The target is Sorting nexin-24.

Target sequence: MEVYIPSFRYEESDLERGYTVFKIEVLMNGRKHFVEKRYSEFHALHKKLKKCIKTPEIPSKHVRNWVPKVLEQRRQGLETYLQAIIIKVKENIIINHHNLIGYPQLP

Starting binder sequence: PTEEQRKRFEESLYMIWFNALLALFAITQADNPEEAKEAVKRFIRKMGKIFGLQEYVERFFKKVDAQKSIDAVIIELFKISGEFTLLTQ

Modelled complex:
Amino acid sequence: MEVYIPSFRYEESDLERGYTVFKIEVLMNGRKHFVEKRYSEFHALHKKLKKCIKTPEIPSKHVRNWVPKVLEQRRQGLETYLQAIIIKVKENIIINHHNLIGYPQLP
Amino acid sequence: PTEEQRKRFEESLYMIWFNALLALFAITQADNPEEAKEAVKRFIRKMGKIFGLQEYVERFFKKVDAQKSIDAVIIELFKISGEFTLLTQ
């Protein structure tokens, strides 16, 4: 299984400020699966996960200049983040498989 | 372990992990433990169906229902994910 964030798009409406939606691609058994998440959803995930497992750093939410290079850096940072938490979650599931004892190892 | 056994273990682990990740995203939008429990129960039902382990679903529901906070529900999701991994071997 491989996870990528190959693209993003802007969404805007009269009712809220524009935001970036990231397309998450999961390759598994020769099939592609897609799910879309915005940055705030990644940030909310991070806040919950860091209470339970060791997490990598997440790209900063504070961005003033939304130029293409900055958006590409965020895409790459979120891709790296997601790939890193896959490894951490996999490790916790494997630990429970072998030991069947207590909680996953917490920081 | 044979190469084929290792591949099957990895495929099951990835399937469980991906659906647990989707459940985690849903839990981040929960305002109370009951909404978080519903997200985890959807994960449990799906895994029971995919792996033919429907006989374990009710037992796992009881484990989820015993939790009293959203953080406890997240921890229980990881535990149940590990138990599914074992049951698929």
């Amino acid at each position: 299984m491989e996870v990528y964030i190959p693209s993003f798009r802007y969404e805007e409406s009269d009712l809220e400020r524009g935001y970036t939606v990231f397309k998450i691609e999961v390759l598994m058994n020769g099939r592609k699966h897609f799910v879309e998440k915005r940055y705030s959803e990644f940030h909310a995930l991070h806040k919950k996960l860091k209470k339970c497992i060791k997490t990598p750093e997440i790209p900063s939410k504070h961005v003033r200049n939304w130029v293409p290079k900055v958006l590409e850096q965020r895409r790459q940072g979120l891709e790296t983040y997601l790939q890193a938490i896959i490894i951490k979650v996999k490790e916790n599931i494997i630990i429970n498989h072998h030991n069947l004892i207590g909680y996953p190892q917490l920081p | 372990p044979t190469e084929e056994q290792r591949k099957r273990f990895e495929e099951s682990l990835y399937m469980i992990w991906f659906n647990a990740l989707l459940a985690l995203f849903a839990i981040t939008q929960a305002d109370n433990p009951e909404e978080a429990k519903e997200a985890v129960k959807r994960f449990i039902r799906k895994m029971g169906k995919i792996f033919g382990l429907q006989e374990y679903v009710e037992r796992f529901f009881k484990k989820v229902d015993a939790q009293k906070s959203i953080d406890a529900v997240i921890i229980e999701l990881f535990k149940i994910s590990g138990e599914f991994t074992l049951l698929t071997q």

Every verdict on binding here rests on interfaces in predicted structures, so both structures and outcomes are computed rather than measured.

## Asparagine at 14

Is Tyr14Asn likely to make the binder stickier toward the target?

Yes, it is predicted to be much stickier. Tyr14, on the binder's first helix, lies against target Met1 and Lys90. Asparagine keeps the Met1 contact, adds target Met28 and forms a hydrogen bond to Lys90. Elsewhere, binder Phe9 reaches target Ile94, binder Phe18 meets target His33, and the backbone of binder Glu11 hydrogen-bonds to target Asn29. A small polar side chain probably suits the lysine while letting the helix settle better than a bulky ring does. This variant becomes the working design.

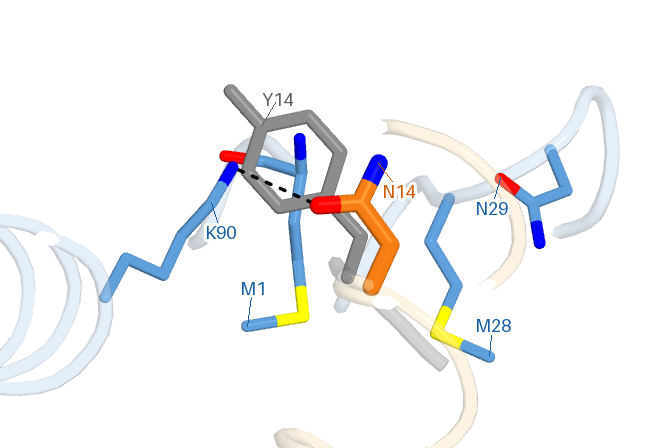
Tyr14Asn, with the old side chain in gray, the new one in orange, and target Met1, Met28, Asn29 and Lys90 in blue. In every panel, a dashed line is a polar contact in that particular model; some don't hold up in repeat predictions, and the text doesn't count them.

## Positions 17 and 85

Which direction does binding move with Trp17Phe/Thr85Leu?

Upward, according to the prediction. On the first helix, phenylalanine touches the same target residues as tryptophan: Met1, Ile86, Val89, Lys90 and Ile93. On the fourth, Thr85 only grazes target Ile93, whereas leucine rests against target His97. Binder Phe78 also gains target Asn92, and binder Glu83 gains target Leu100. The smaller ring may fit its largely nonpolar patch more easily, and leucine may bury more surface, but neither mutation is tested alone. Both are carried forward.

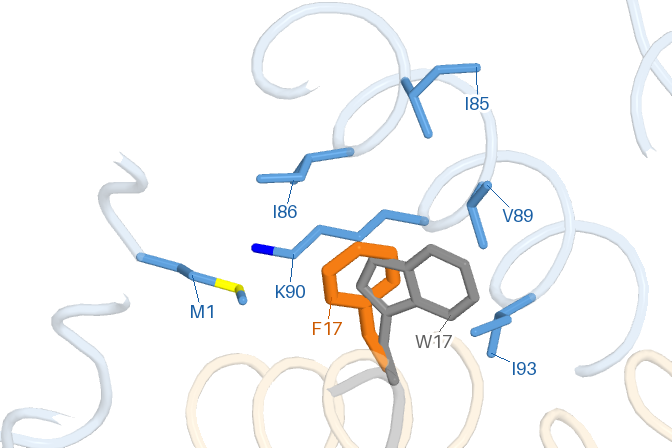
Trp17Phe beside target Met1, Ile86, Val89, Lys90 and Ile93.

## Methionine at 85

Can you tell me whether Leu85Met affects how the binder binds the target?

It doesn't appear to: predicted binding is about the same. Methionine leans on target His97 as leucine does, suggesting that either nonpolar chain serves. Binder Phe9 also meets His97, while target Lys48 gains a contact with binder Thr28 and a salt bridge with binder Asp71, all without evident benefit. The working design keeps Leu85.

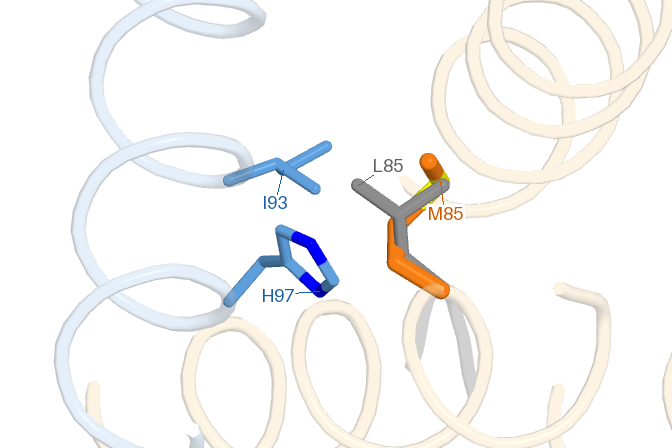
Leu85Met with target Ile93 and His97.

## Glutamate at 31

Could you please tell me whether Asp31Glu improves this binder's affinity for the target?

No, predicted affinity is steady. Position 31 sits in a binder loop, where neither side chain makes lasting contact with the target. Lengthening it while keeping its negative charge probably changes little at the interface. Asp31 stays.

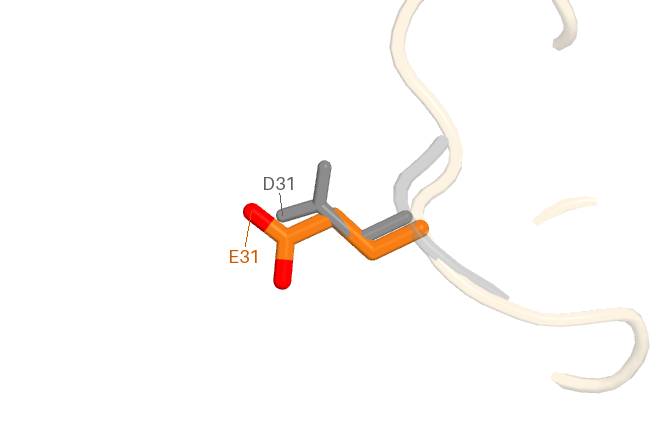
Asp31Glu, with no target residue near enough to be drawn.

## Histidine at 70

Is Ile70His likely to make the binder stickier?

No, predicted binding is essentially unchanged. Ile70, on the binder's fourth helix, just brushes target Lys48, and histidine sits more fully against it. Binder Thr28 also reaches that lysine, but binder Leu24 loses target Leu45. The gains and the loss may offset each other, and the working design retains Ile70.

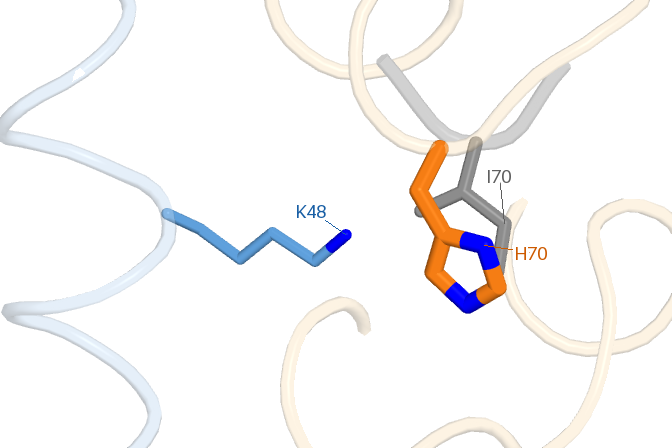
Ile70His next to target Lys48.

## Glutamine at 78

Which way does binding move with Phe78Gln?

Sharply downward, the prediction says. Phe78, on the binder's fourth helix, presses against target Val89 and Asn92. With glutamine the binder cannot be placed reliably on the target, so its new contacts are unknown. A plausible reading is that a flexible polar amide cannot replace the ring's broad nonpolar surface. Phe78 stays.

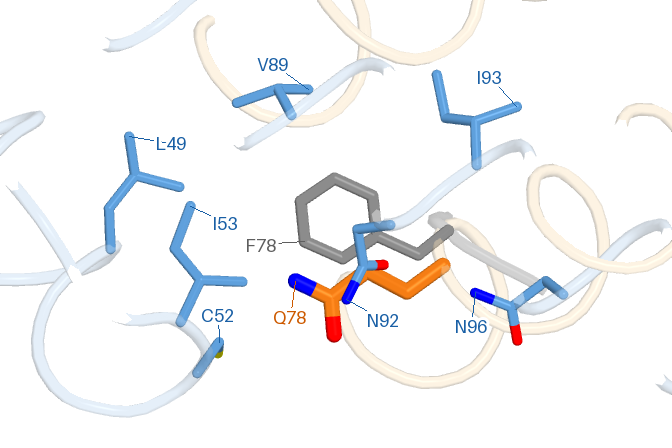
Phe78Gln overlaid on the earlier design's pose, with target Leu49, Cys52, Ile53, Val89, Asn92, Ile93 and Asn96.

## Phenylalanine at 83

Does Glu83Phe affect how the binder binds the target?

Apparently not, as modelled binding holds level. Both side chains at this fourth-helix position touch target Leu100. A ring might seem a better partner for leucine than an acid, yet it brings no advantage, even with target Lys48 gaining a contact with binder Thr28 and a salt bridge with binder Asp71. The contacts do not explain why. Glu83 is retained.

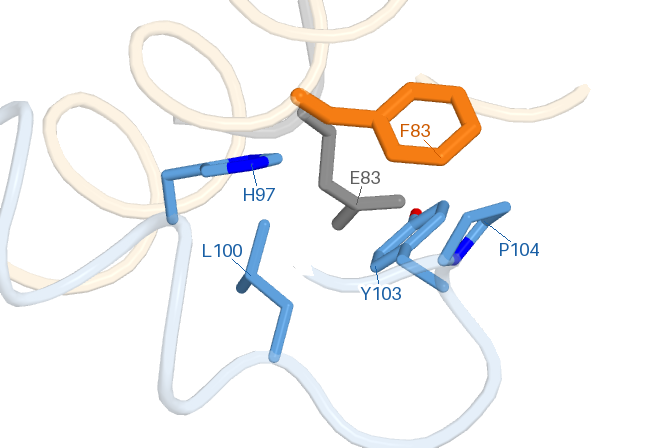
Glu83Phe with target His97, Leu100, Tyr103 and Pro104.

## Positions 14 and 78

Would you kindly tell me whether Asn14Trp/Phe78Met improves affinity?

No, predicted affinity drops steeply. In the working design, binder Asn14 hydrogen-bonds to target Asn29 and Lys90. Tryptophan touches target Met1, Met28 and Lys90 but makes neither bond. Binder Glu11 also loses its backbone bond to target Asn29, and binder Phe17 and Phe18 part from target Lys90 and Met1, respectively.

Methionine at 78 keeps target Val89 and Asn92 and adds a backbone hydrogen bond to target Asn96. The losses cluster around binder position 14, consistent with tyrosine's poorer showing there, but removing the ring at 78 may also contribute. Neither mutation is kept.

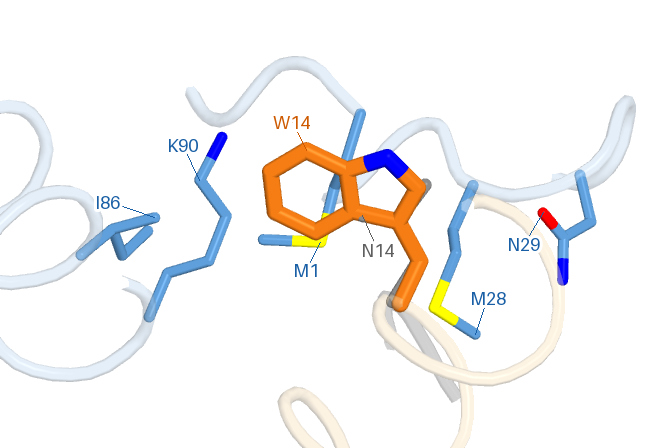
Asn14Trp among target Met1, Met28, Asn29, Ile86 and Lys90.

## Positions 28 and 71

Is Thr28Leu/Asp71Tyr likely to make the binder stickier toward the target?

No, it is expected to be far less sticky. Thr28, on the binder's first helix, lies against target Ala44 and Leu45, while Asp71, on its fourth, forms a salt bridge with target Lys51. The variant yields no trustworthy bound arrangement. Leucine may crowd the target helix, and tyrosine lacks the charge for a salt bridge, but the two effects cannot be separated. The working design stays as it is.

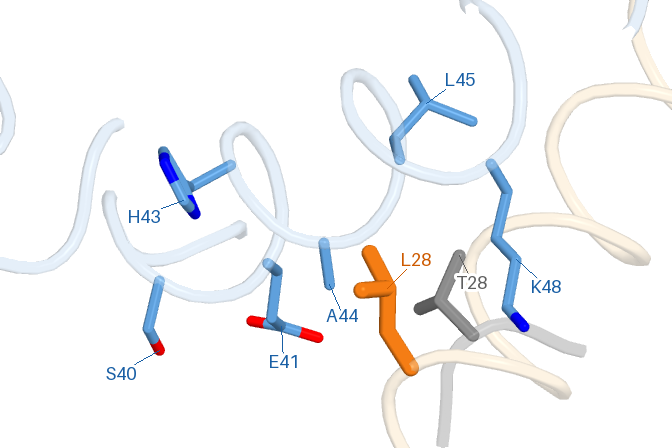
Thr28Leu superimposed on the earlier design's pose, near target Glu41, Ala44, Leu45 and Lys48.

## Aspartate at 11

Which direction does binding move with Glu11Asp?

Nowhere; predicted binding stays flat. Either residue at this first-helix position touches target Asn29 and makes a backbone hydrogen bond to it. A bond through the backbone presumably depends little on side-chain length. Glu11 remains.

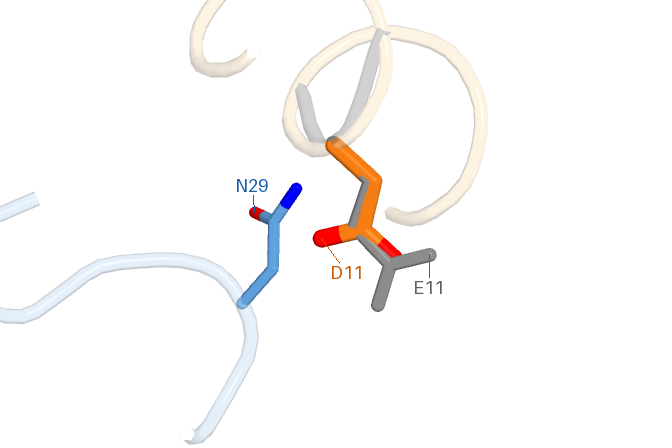
Glu11Asp beside target Asn29.

## Glycine at 28

Can you say whether Thr28Gly affects how the binder binds?

It seems to: predicted binding improves. Glycine gives up threonine's contacts with target Ala44 and Leu45, and the backbones of binder Ile27, Gly28 and Ala30 now hydrogen-bond to target Lys48. Binder Leu24 shifts from target Leu45 to Val89, and binder Leu13 loses target Ile93.

Backbone carbonyls at the end of a helix often lack partners and suit a positively charged lysine. Removing the side chain probably gives the room or flexibility for that pairing. Gly28 joins the working design.

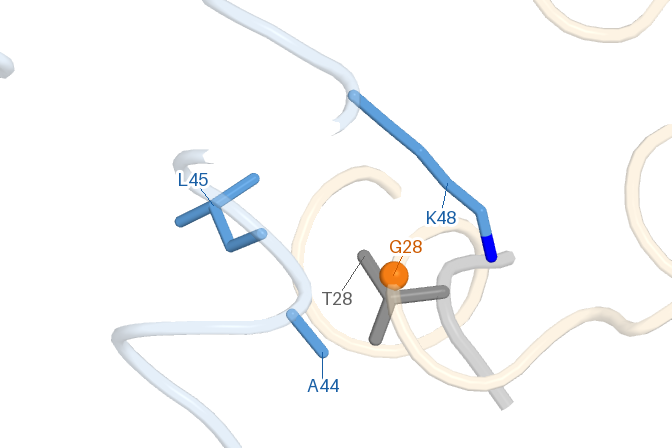
Thr28Gly with target Ala44, Leu45 and Lys48.

## Positions 13 and 86

Might I ask whether Leu13Ile/Leu86Arg improves affinity for the target?

No, computed affinity is about the same. Leu13, on the binder's first helix, touches target Lys90 and Ile94, whereas isoleucine finds no consistent partner. Leu86, on its fourth, covers target His97, Leu100 and Ile101, of which arginine keeps only His97. Binder Phe17 loses target Ile86 and Val89, while binder Asn14 gains target Met1 and binder Lys79 gains target Asn96. The contacts do not explain why so much lost nonpolar packing is tolerated. Both leucines stay.

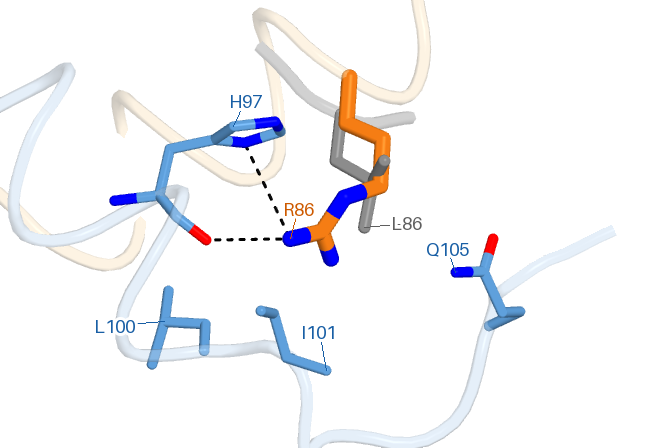
Leu86Arg with target His97, Leu100, Ile101 and Gln105.

## Aspartate at 27

Is Ile27Asp likely to make the binder stickier?

No, it is predicted to be much less sticky. Ile27, near the end of the binder's first helix, makes a backbone hydrogen bond to target Lys48. With aspartate, no dependable complex emerges. Aspartate has the same backbone, so that bond alone does not explain the drop. Its charge may be repelled by nearby target Glu41, or losing isoleucine may unsettle the binder itself. Ile27 is kept.

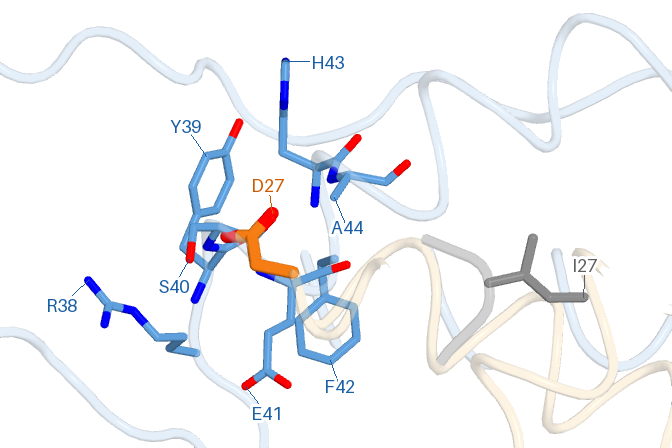
Ile27Asp placed on the earlier design's pose, with target Arg38 through Ala44.

## Position 11 revisited

Which way does binding move with Glu11Asp, now that the binder carries Gly28?

Nowhere; the prediction is again level. Aspartate preserves both the contact and the backbone hydrogen bond with target Asn29. The two acids seem interchangeable with either residue at the far end of the helix. The working design keeps Glu11.

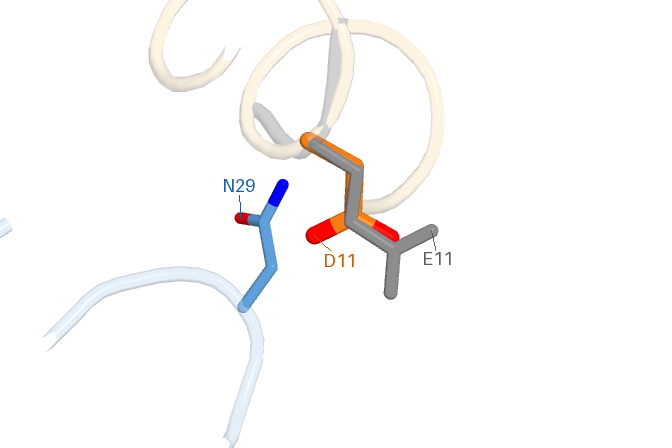
Glu11Asp and target Asn29.

## Phenylalanine at 21

Does Leu21Phe affect how the binder binds the target?

It doesn't appear to, with modelled binding much as before. Leu21, on the binder's first helix, lightly touches target Met1, Leu82 and Ile86. Phenylalanine makes firmer contact with Leu82 alone. This nonpolar patch seems to accept the larger residue without rewarding it, and Leu21 stays.

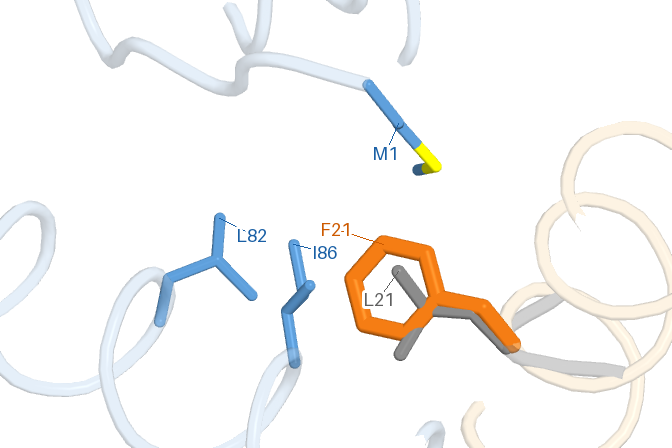
Leu21Phe with target Met1, Leu82 and Ile86.

## Tyrosine at 15

Would you be so good as to tell me whether Met15Tyr improves affinity?

No, expected affinity is steady. Tyrosine at this first-helix position rests on target Met28 just as methionine does, so either probably offers enough nonpolar surface. A new backbone hydrogen bond from binder Leu86 to target His97 makes no evident difference. Met15 is retained.

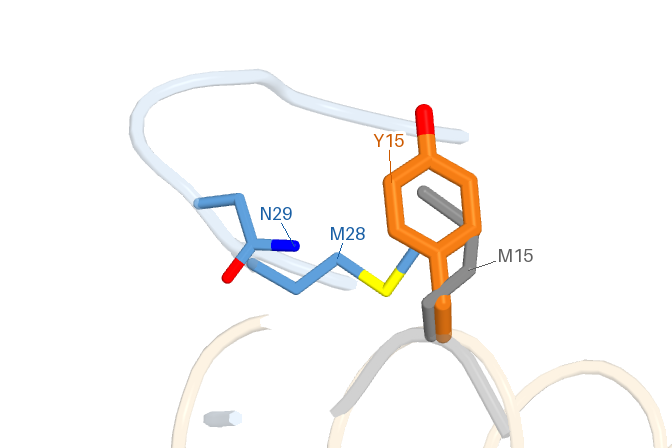
Met15Tyr beside target Met28 and Asn29.

## The resulting design

The best design overall carries Tyr14Asn/Trp17Phe/Thr28Gly/Thr85Leu. It is predicted to bind far better than the starting binder, and its interface is modelled with confidence.

Final binder sequence: PTEEQRKRFEESLNMIFFNALLALFAIGQADNPEEAKEAVKRFIRKMGKIFGLQEYVERFFKKVDAQKSIDAVIIELFKISGEFLLLTQ

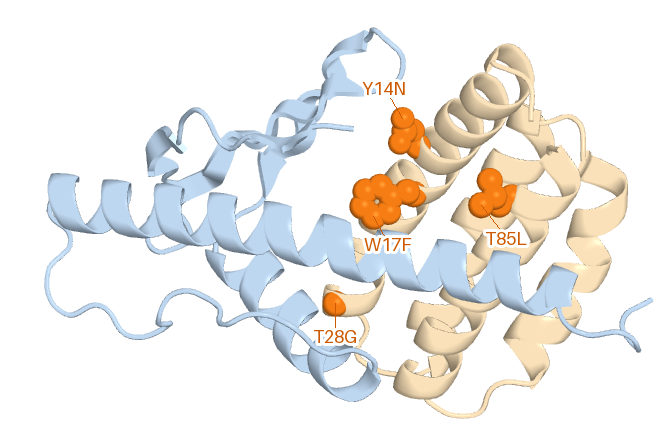
The whole final complex, with the target in pale blue, the binder in pale orange and the side chains that differ from the start as orange spheres.

## What the target wants

The predictions favor a largely nonpolar face built from two binder helices. On the first, Phe17 covers target Met1, Ile86, Val89, Lys90 and Ile93. Binder Phe18 lies on the target's strands and binder Phe25 reaches target Phe42 and Leu45, though neither is varied here. On the fourth helix, Phe78 meets target Ile53, Val89 and Asn92, and leucine or methionine at 85 suits target His97.

They also favor small residues where target lysines offer hydrogen bonds: asparagine at binder position 14 for target Lys90 and Asn29, and glycine at binder position 28 so that the backbone can engage target Lys48. Binder positions 11, 13, 15, 21, 31, 70, 83 and 86 tolerate the replacements tried, without predicted gain.

The predictions argue against a bulky ring at binder position 14, glutamine at 78 and aspartate at 27. They also disfavor leucine at 28 combined with tyrosine at 71, although the share of each is unresolved.